# Fitting a nanobody to the helical face of a DUF2508 family protein

How do you cover a surface that is both oily and charged? The site on this DUF2508 family protein from Bacillota is largely helical, with aromatic and aliphatic side chains lying among glutamates, arginines and a lysine. A binder has to bury the nonpolar parts without stripping water from charges it cannot pair.

Target sequence (possibly one domain of the protein): MDARLEENLKAVLAKAATLAAGFFEPPRTALPVTDLYTAVEEAKADWVAARQYFETVTDPDLIDFAIFNLEAAERRYTYLLKQARACGGTG

Starting design, a 124-residue nanobody: QVQLVESGGGLVQAGGSLTLSCVASGRSVRYLTVGWFRQAPGKEREFVAAISSRDGSTNYADSVKGRFTISRDDAKNTVYLQMNSLKPEETAVYYCAAVYATFIRVSPDDYDYWGQGTQVTVSS

Folding the sequences together gives this model.
Amino acid sequence: MDARLEENLKAVLAKAATLAAGFFEPPRTALPVTDLYTAVEEAKADWVAARQYFETVTDPDLIDFAIFNLEAAERRYTYLLKQARACGGTG
Amino acid sequence: QVQLVESGGGLVQAGGSLTLSCVASGRSVRYLTVGWFRQAPGKEREFVAAISSRDGSTNYADSVKGRFTISRDDAKNTVYLQMNSLKPEETAVYYCAAVYATFIRVSPDDYDYWGQGTQVTVSS
Repeated sequence: MDARLEENLKAVLAKAATLAAGFFEPPRTALPVTDLYTAVEEAKADWVAARQYFETVTDPDLIDFAIFNLEAAERRYTYLLKQARACGGTG
Repeated sequence: QVQLVESGGGLVQAGGSLTLSCVASGRSVRYLTVGWFRQAPGKEREFVAAISSRDGSTNYADSVKGRFTISRDDAKNTVYLQMNSLKPEETAVYYCAAVYATFIRVSPDDYDYWGQGTQVTVSS
């Protein structure tokens, strides 16, 4: 088996195990405030990374993927930031 | 790497008009949200206007709405700011800024690429 293929399969199986663990945990109705601020910072970093990825794209066939990735990251950041401000605008 | 060059600044009488140009190189402006910011001496850089990448939607600071118009010419890779009915308090260095984004951004901190600035002086 190709080592790259085995590595990718292990990553997929690890993500599936994480999702299954979340399935057995009690339901959550809202994110804690500290988790929300962490999520905002992570979403900002993902958006910055998507901007940096798009800077490197030269293949016209990948431009659409890079744009969709960029827009998704931007939307997630904008949504989470709005949620964090609505939860009391803590500084 | 995106580079931005502003031009079109200068001295103008109050009530007059100027058109600023921002020529981009390195990447097409159709992928960039482009904004104009200005900074008067001793003040913070403030948002003036922006145009979003793919759909060309625009947003303006309240103080300039109805007097300023931002537009984009993809063939020339240039963004314009038409400034009408200029007031002396609009004397400032005007900066063009850009970022790979699809939405309007009003914070200078959201922009990655900046021009050198062009001076606009409005005399009374």

The structures and the effect of each sequence change are inferred from computer modelling rather than measured. Numbering is sequential along each chain, with no antibody scheme. Mutations are always in the binder, and each step is compared with the parent sequence, meaning the best design so far.

## Step 1: p.Tyr100Phe

The binder bearing p.Tyr100Phe is predicted to engage the target about as tightly as the parent sequence does. Tyr100, in CDR3, lies against target Arg51, Phe54, Glu55 and Leu70 and hydrogen-bonds to Glu55. Phenylalanine gives up that bond and the Leu70 contact but keeps the rest, suggesting that the ring matters more than the hydroxyl. The tyrosine stays.

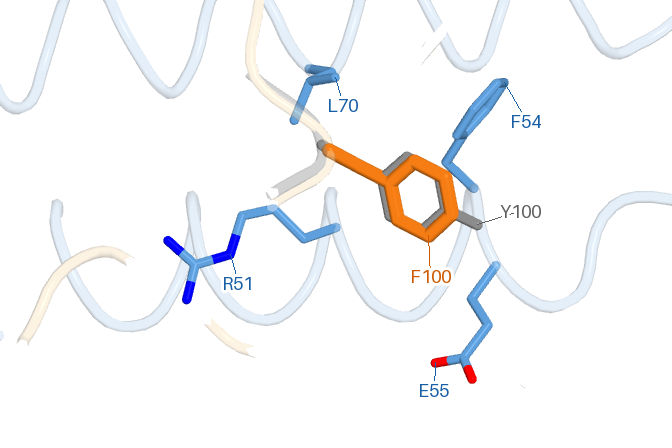
Close-up of p.Tyr100Phe with target Arg51, Phe54, Glu55 and Leu70, showing the old side chain in gray, the new one in orange and target residues in blue. Dashes in these pictures mark polar contacts in a single prediction; the text goes by what most predictions agree on, which may be fewer bonds.

## Step 2: p.Val99Asp

Following p.Val99Asp, the complex shows impaired binding in the model. Val99 in CDR3 rests against target Arg51. Aspartate might look like a natural partner for arginine, but the variant yields no reliable pose. Possibly this spot is too enclosed for a carboxylate to shed its water cheaply. Valine is kept.

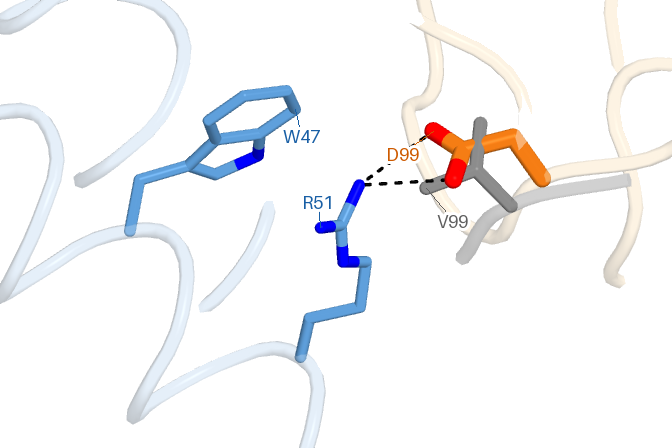
p.Val99Asp beside target Trp47 and Arg51.

## Step 3: p.Ala101Lys

The p.Ala101Lys change seems to hurt predicted binding. Ala101 in CDR3 only grazes target Trp47, Leu70 and Glu74, and with lysine the model cannot place the binder with confidence. Light contact need not mean spare room: a long, charged chain may not fit beside those nonpolar neighbours. Alanine remains.

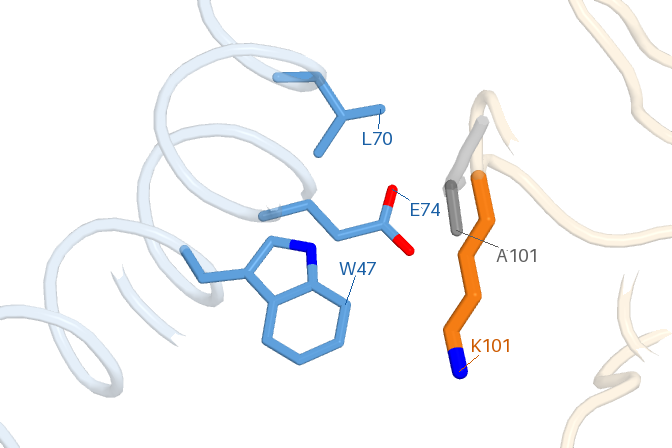
p.Ala101Lys with target Trp47, Leu70 and Glu74.

## Step 4: p.Phe103Glu

With p.Phe103Glu, the binder is expected to hold the target about as tightly as the parent sequence does. Phe103 in CDR3 covers target Glu74 and Arg75, and its backbone hydrogen-bonds to Glu74. Glutamate keeps the backbone bond and the Glu74 packing, loses the Arg75 contact and adds a hydrogen bond to target Thr78. That gain may offset bringing a negative charge close to Glu74. The mutation is not adopted.

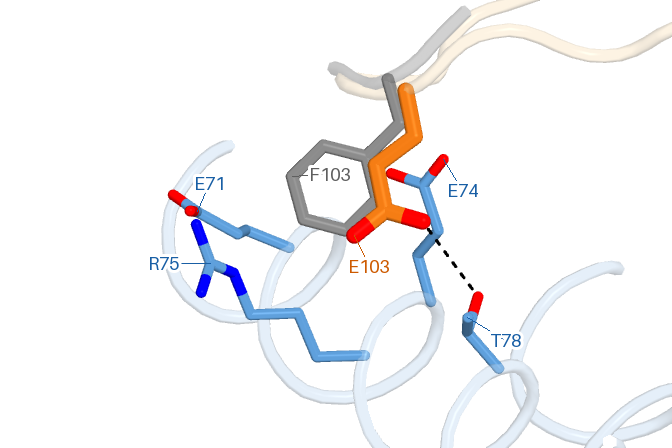
p.Phe103Glu among target Glu71, Glu74, Arg75 and Thr78.

## Step 5: p.Arg105Phe

After p.Arg105Phe, computed binding is weaker. Arg105 in CDR3 leans on target Trp47, forms a salt bridge with Glu74 and hydrogen-bonds to Thr78. The variant has no dependable pose. A phenyl ring could pack against tryptophan but can make neither polar interaction, which probably explains the loss. Arginine stays.

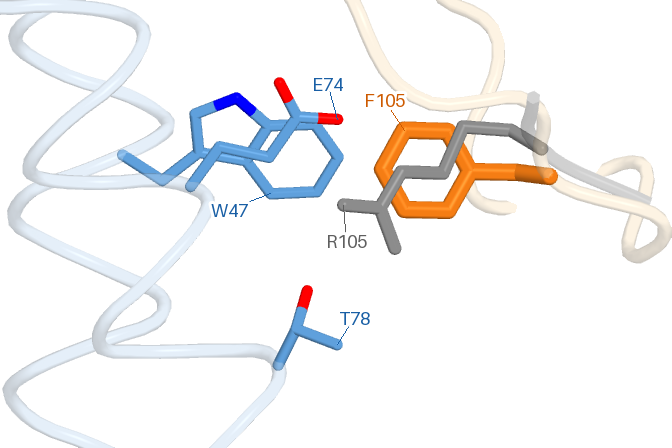
p.Arg105Phe laid onto the earlier design's pose, with target Trp47, Glu74 and Thr78.

## Step 6: p.Arg54Phe/p.Tyr100Phe

The p.Arg54Phe/p.Tyr100Phe pair appears to hurt modelled binding. The binder's Arg54, in CDR2, forms a salt bridge with target Glu71, while Tyr100 sits by target Arg51 and Phe54. The variant's placement is too uncertain to read new contacts. Since p.Tyr100Phe alone is neutral in this parent, suspicion falls on the ring at binder position 54, or on the combination. Both mutations are dropped.

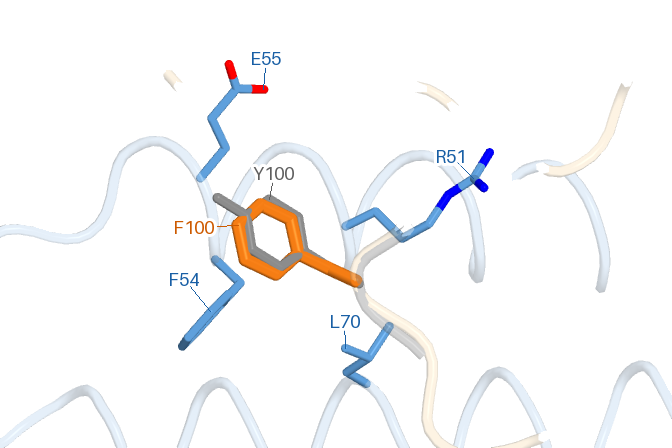
The p.Tyr100Phe mutation of this pair, with target Arg51, Phe54, Glu55 and Leu70.

## Step 7: p.Ser28Phe

The binder carrying p.Ser28Phe is predicted to grip the target more tightly than the parent sequence does. Ser28 in CDR1 makes no lasting contact, whereas phenylalanine reaches target Phe54, Val57 and Ile63. Covering this hydrophobic patch is the likely benefit. Elsewhere, binder Phe103 gains contact with target Thr78, and binder Arg27 loses its hydrogen bond to the backbone of target Phe54. This variant becomes the parent sequence.

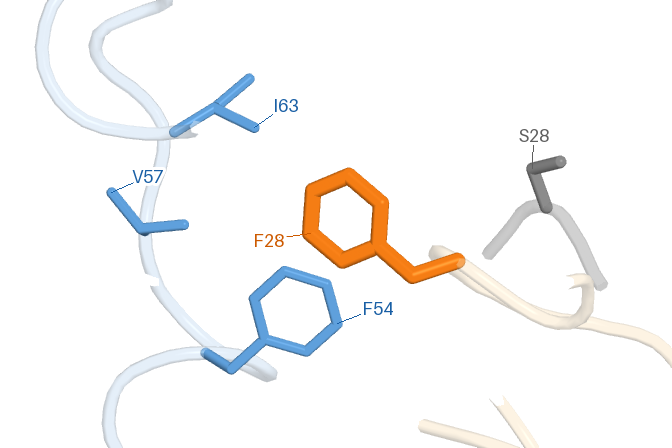
p.Ser28Phe with target Phe54, Val57 and Ile63.

## Step 8: p.Tyr100Phe

Following p.Tyr100Phe in the new parent, predicted binding is essentially unchanged. Here Tyr100 touches target Phe54, Glu55 and Leu70, with no hydrogen bond to lose. Phenylalanine gives up only Leu70, apparently at little cost. Tyrosine is retained.

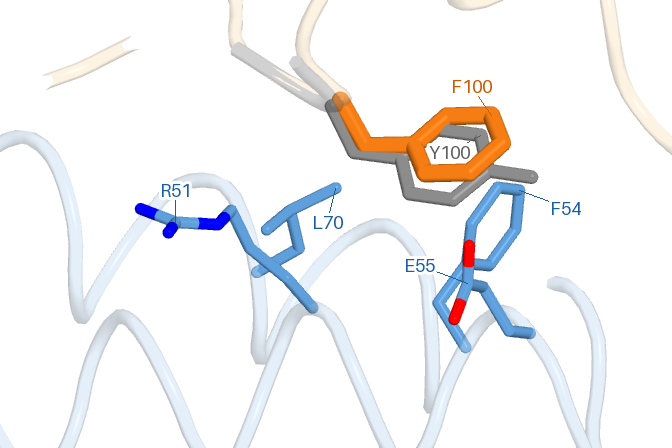
p.Tyr100Phe with target Arg51, Phe54, Glu55 and Leu70.

## Step 9: p.Phe103Leu

The p.Phe103Leu change seems to help in the model. Leucine makes the same contacts as phenylalanine, packing against target Glu74, Arg75 and Thr78 and keeping the backbone hydrogen bond to Glu74. The contacts therefore don't explain the gain, though a smaller side chain may sit more comfortably on the helix. Leu103 joins the parent sequence.

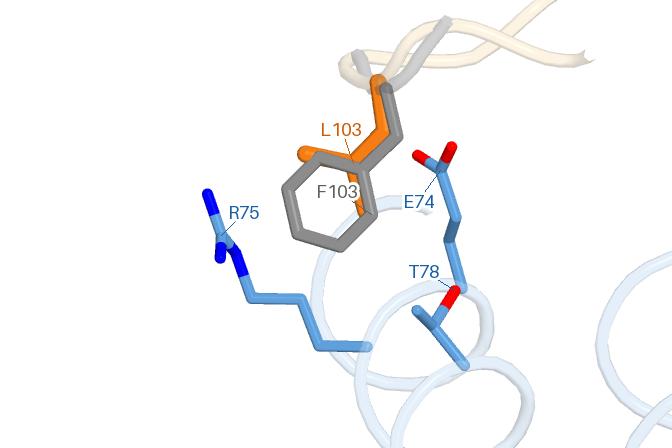
p.Phe103Leu against target Glu74, Arg75 and Thr78.

## Step 10: p.Leu103Gly

The binder bearing p.Leu103Gly is expected to engage the target less tightly than the parent sequence does. The backbone bond to target Glu74 survives, but the packing against Glu74, Arg75 and Thr78 is gone. That bond alone seems insufficient, and glycine may also loosen the loop. Leucine stays.

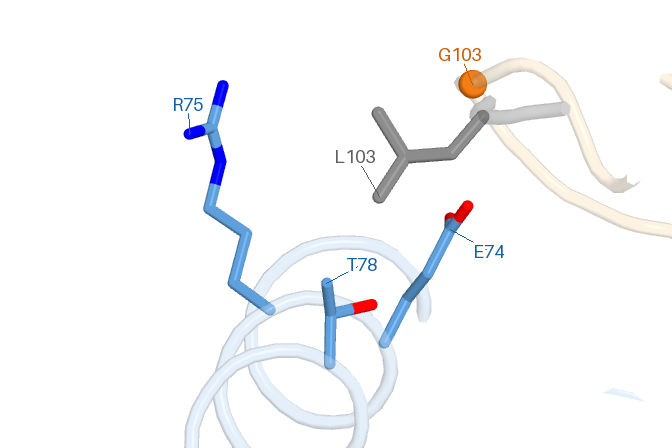
p.Leu103Gly with target Glu74, Arg75 and Thr78.

## Step 11: p.Leu103Thr

With p.Leu103Thr, the modelled complex shows impaired binding. Threonine keeps the backbone bond and adds a side-chain hydrogen bond to target Glu74, yet loses leucine's packing. Because glutamate roughly matches phenylalanine here in step 4, the trouble may be short reach more than polarity. The parent sequence is unchanged.

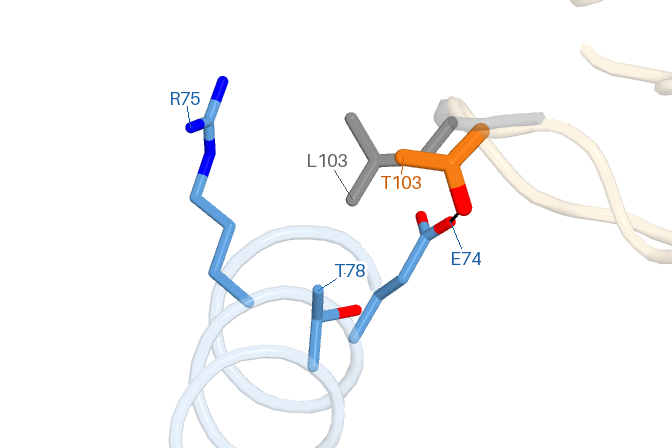
p.Leu103Thr with target Glu74, Arg75 and Thr78.

## Step 12: p.Tyr31Phe/p.Thr102Arg

The p.Tyr31Phe/p.Thr102Arg combination seems to hurt predicted binding badly. Tyr31 in CDR1 lies on target Phe54 and Ile67. Thr102 in CDR3 touches target Glu71 and hydrogen-bonds to Glu74 through both backbone and side chain. No trustworthy pose emerges for the variant. Arginine could be too bulky for threonine's place, but neither mutation is tested alone, so the blame cannot be assigned. Neither is kept.

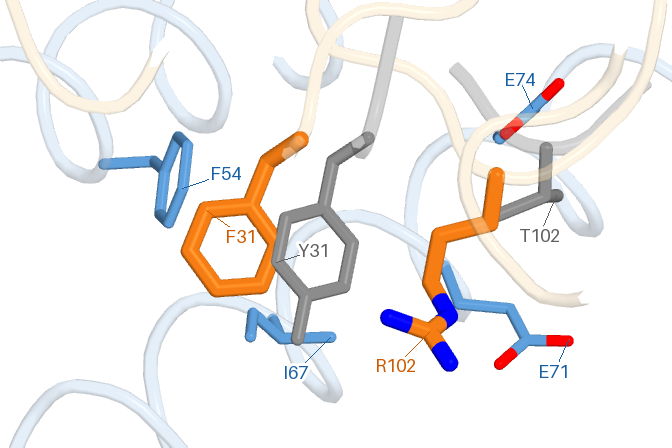
p.Thr102Arg and p.Tyr31Phe with target Phe54, Ile67, Glu71 and Glu74.

## Step 13: p.Arg54Ser

Carrying p.Arg54Ser, the binder is computed to bind about as tightly as the parent sequence does. Its Arg54 pairs with target Glu71 but also sits near the positive target Arg75, and serine makes no persistent contact. Attraction and repulsion may roughly cancel, which suggests that the loss in step 6 involves more than a missing salt bridge. Arginine remains for this step.

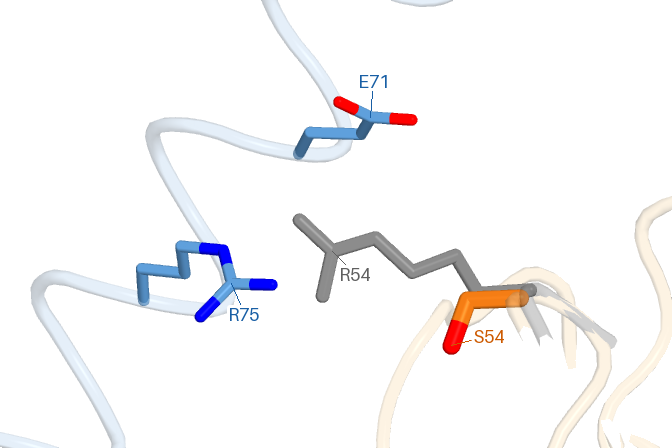
p.Arg54Ser near target Glu71 and Arg75.

## Step 14: p.Phe28Trp

Following p.Phe28Trp, predicted binding is much the same. Tryptophan still covers target Phe54 and Ile63, but trades phenylalanine's packing on Val57 for a hydrogen bond to that residue's backbone. Binder Tyr31 also picks up target Ile63. The patch appears to accept either ring, and phenylalanine stays.

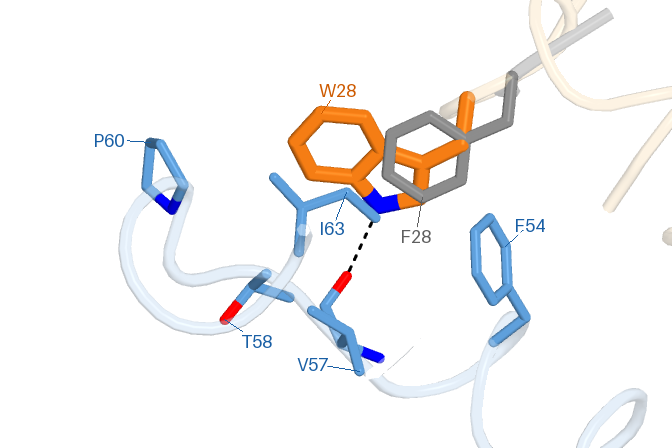
p.Phe28Trp with target Phe54, Val57, Thr58, Pro60 and Ile63.

## Step 15: p.Arg54Lys/p.Thr102Ser

The p.Arg54Lys/p.Thr102Ser pair looks helpful to modelled binding. Like arginine, lysine forms a salt bridge with target Glu71 and lies near Arg75. Serine keeps threonine's hydrogen bonding to target Glu74 while losing the packing on Glu71. These contacts offer no clear reason for the gain, and neither mutation can be credited separately. Both enter the parent sequence.

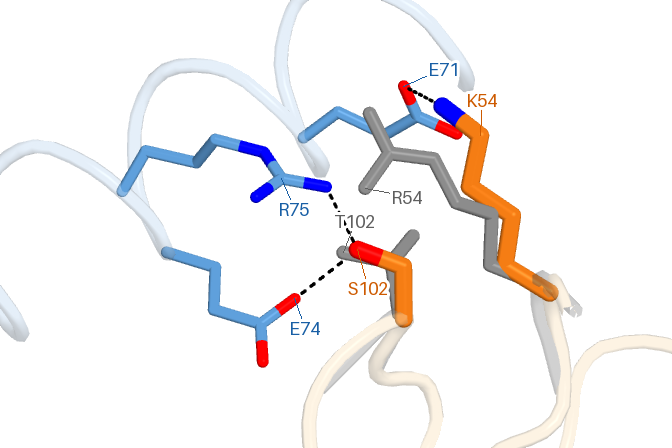
p.Thr102Ser and p.Arg54Lys with target Glu71, Glu74 and Arg75.

## Step 16: p.Tyr31Ser/p.Leu103Met

The binder bearing p.Tyr31Ser/p.Leu103Met is predicted to engage the target less tightly than the parent sequence does. Ser31 still touches target Phe54 but no longer reaches Ile67. Met103 keeps leucine's contacts with target Glu74 and Thr78 but loses Arg75. Binder Asp110 gains a hydrogen bond to target Tyr77, evidently not enough to compensate. Lost packing at either position could be responsible, and both mutations are discarded.

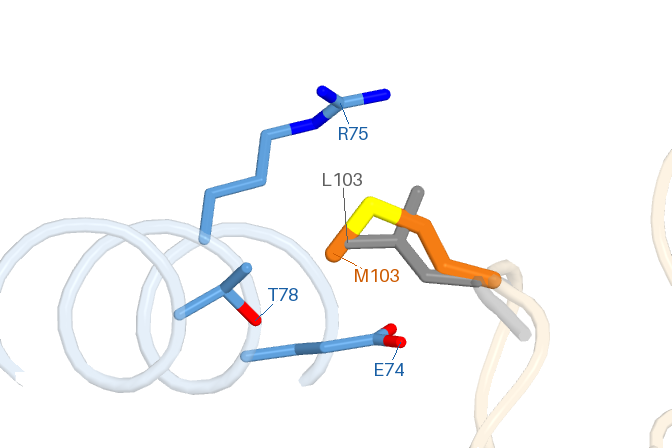
The p.Leu103Met mutation of this pair, with target Glu74, Arg75 and Thr78.

## Step 17: p.Asp110Gln

After p.Asp110Gln, computed binding is severely impaired. Asp110 in CDR3 forms a salt bridge with target Lys44 and rests against Trp47. With glutamine, the model settles on no convincing arrangement. The replacement is neutral and longer, so it probably sacrifices the ion pair and may disturb the loop's fit too. Aspartate is kept.

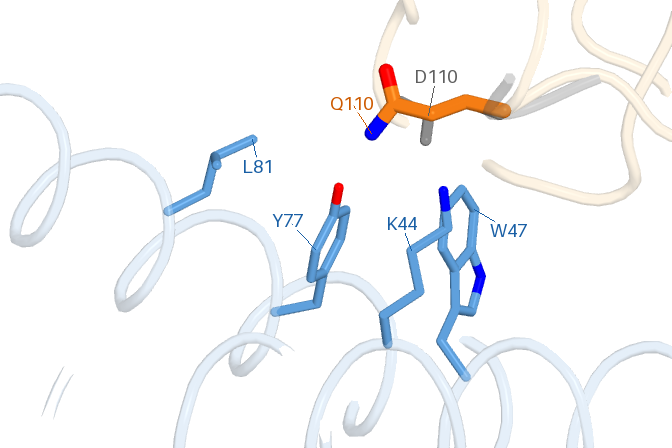
p.Asp110Gln laid onto the earlier design's pose, with target Lys44, Trp47, Tyr77 and Leu81.

## Step 18: p.Tyr113Lys

The p.Tyr113Lys change seems to help predicted binding. Tyr113 in CDR3 hydrogen-bonds to target Glu55, and lysine replaces this with a salt bridge. Elsewhere, binder Val99 gains packing on target Trp47, binder Arg105 reaches target Tyr77, and the backbone of binder Asp109 hydrogen-bonds to target Lys44. The charge pair may help seat the whole loop. Lys113 is carried forward.

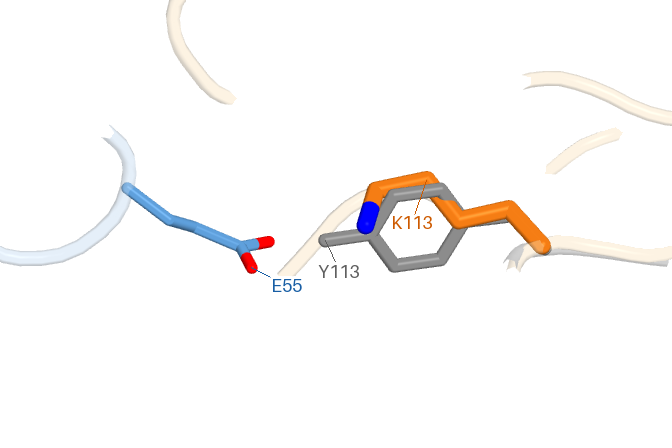
p.Tyr113Lys beside target Glu55.

## Step 19: p.Tyr100Phe

With p.Tyr100Phe, this binder is expected to hold the target about as tightly as the parent sequence does. Phenylalanine preserves tyrosine's packing on target Arg51, Phe54 and Glu55 and again lets go of Leu70. The hydroxyl still looks dispensable, but removing it gains nothing, so tyrosine stays.

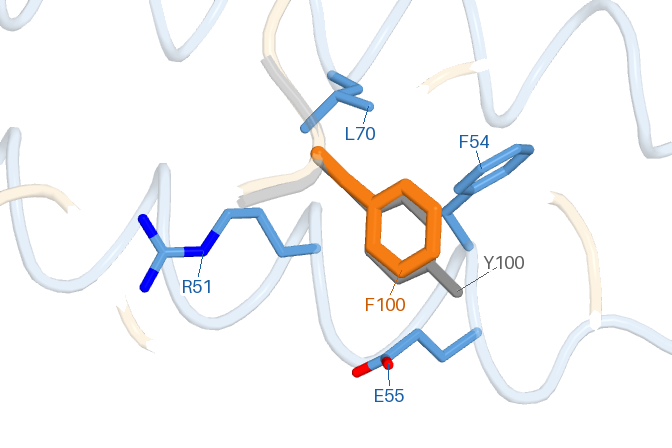
p.Tyr100Phe with target Arg51, Phe54, Glu55 and Leu70.

## The resulting design and what the target wants

The best design is the one from step 18, p.Ser28Phe/p.Arg54Lys/p.Thr102Ser/p.Phe103Leu/p.Tyr113Lys. Its interface is modelled with confidence, and its predicted binding is far better than that of the start.

Final sequence: QVQLVESGGGLVQAGGSLTLSCVASGRFVRYLTVGWFRQAPGKEREFVAAISSKDGSTNYADSVKGRFTISRDDAKNTVYLQMNSLKPEETAVYYCAAVYASLIRVSPDDYDKWGQGTQVTVSS

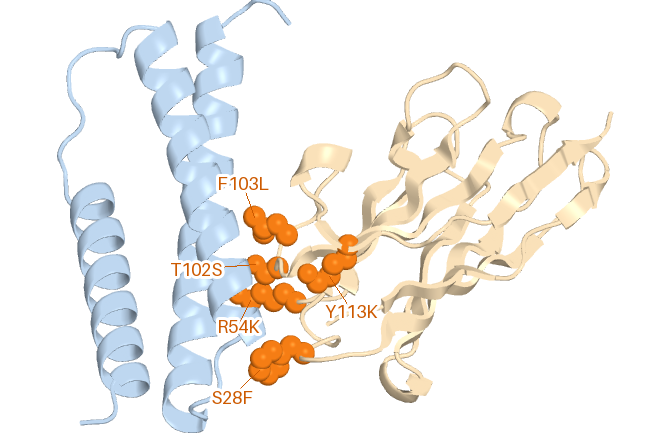
The whole final complex, with the target in pale blue, the binder in pale orange and side chains that differ from the start as orange spheres.

The predictions favor aromatic cover around target Phe54: phenylalanine or tryptophan at binder position 28, and tyrosine or phenylalanine at 100. Binder Tyr31 extends that cover to target Ile67, although its contribution is never isolated.

Around target Glu74, they favor leucine at binder position 103 and arginine at 105. Serine at 102 supplies hydrogen bonds, but its advantage is seen only together with Lys54, at a position whose salt bridge to target Glu71 appears optional. Further along CDR3, the model prefers Asp110 facing target Lys44 and Lys113 facing target Glu55. The untested binder Asp112 pairs with target Arg51.

The predictions argue against aspartate at binder position 99, lysine at 101, glycine or threonine at 103, and swapping the charges at 105 and 110 for phenylalanine and glutamine. An opposite charge nearby on the target is not reason enough to add a charged residue. In these models, the charge added with success replaces a side chain that already reaches its partner.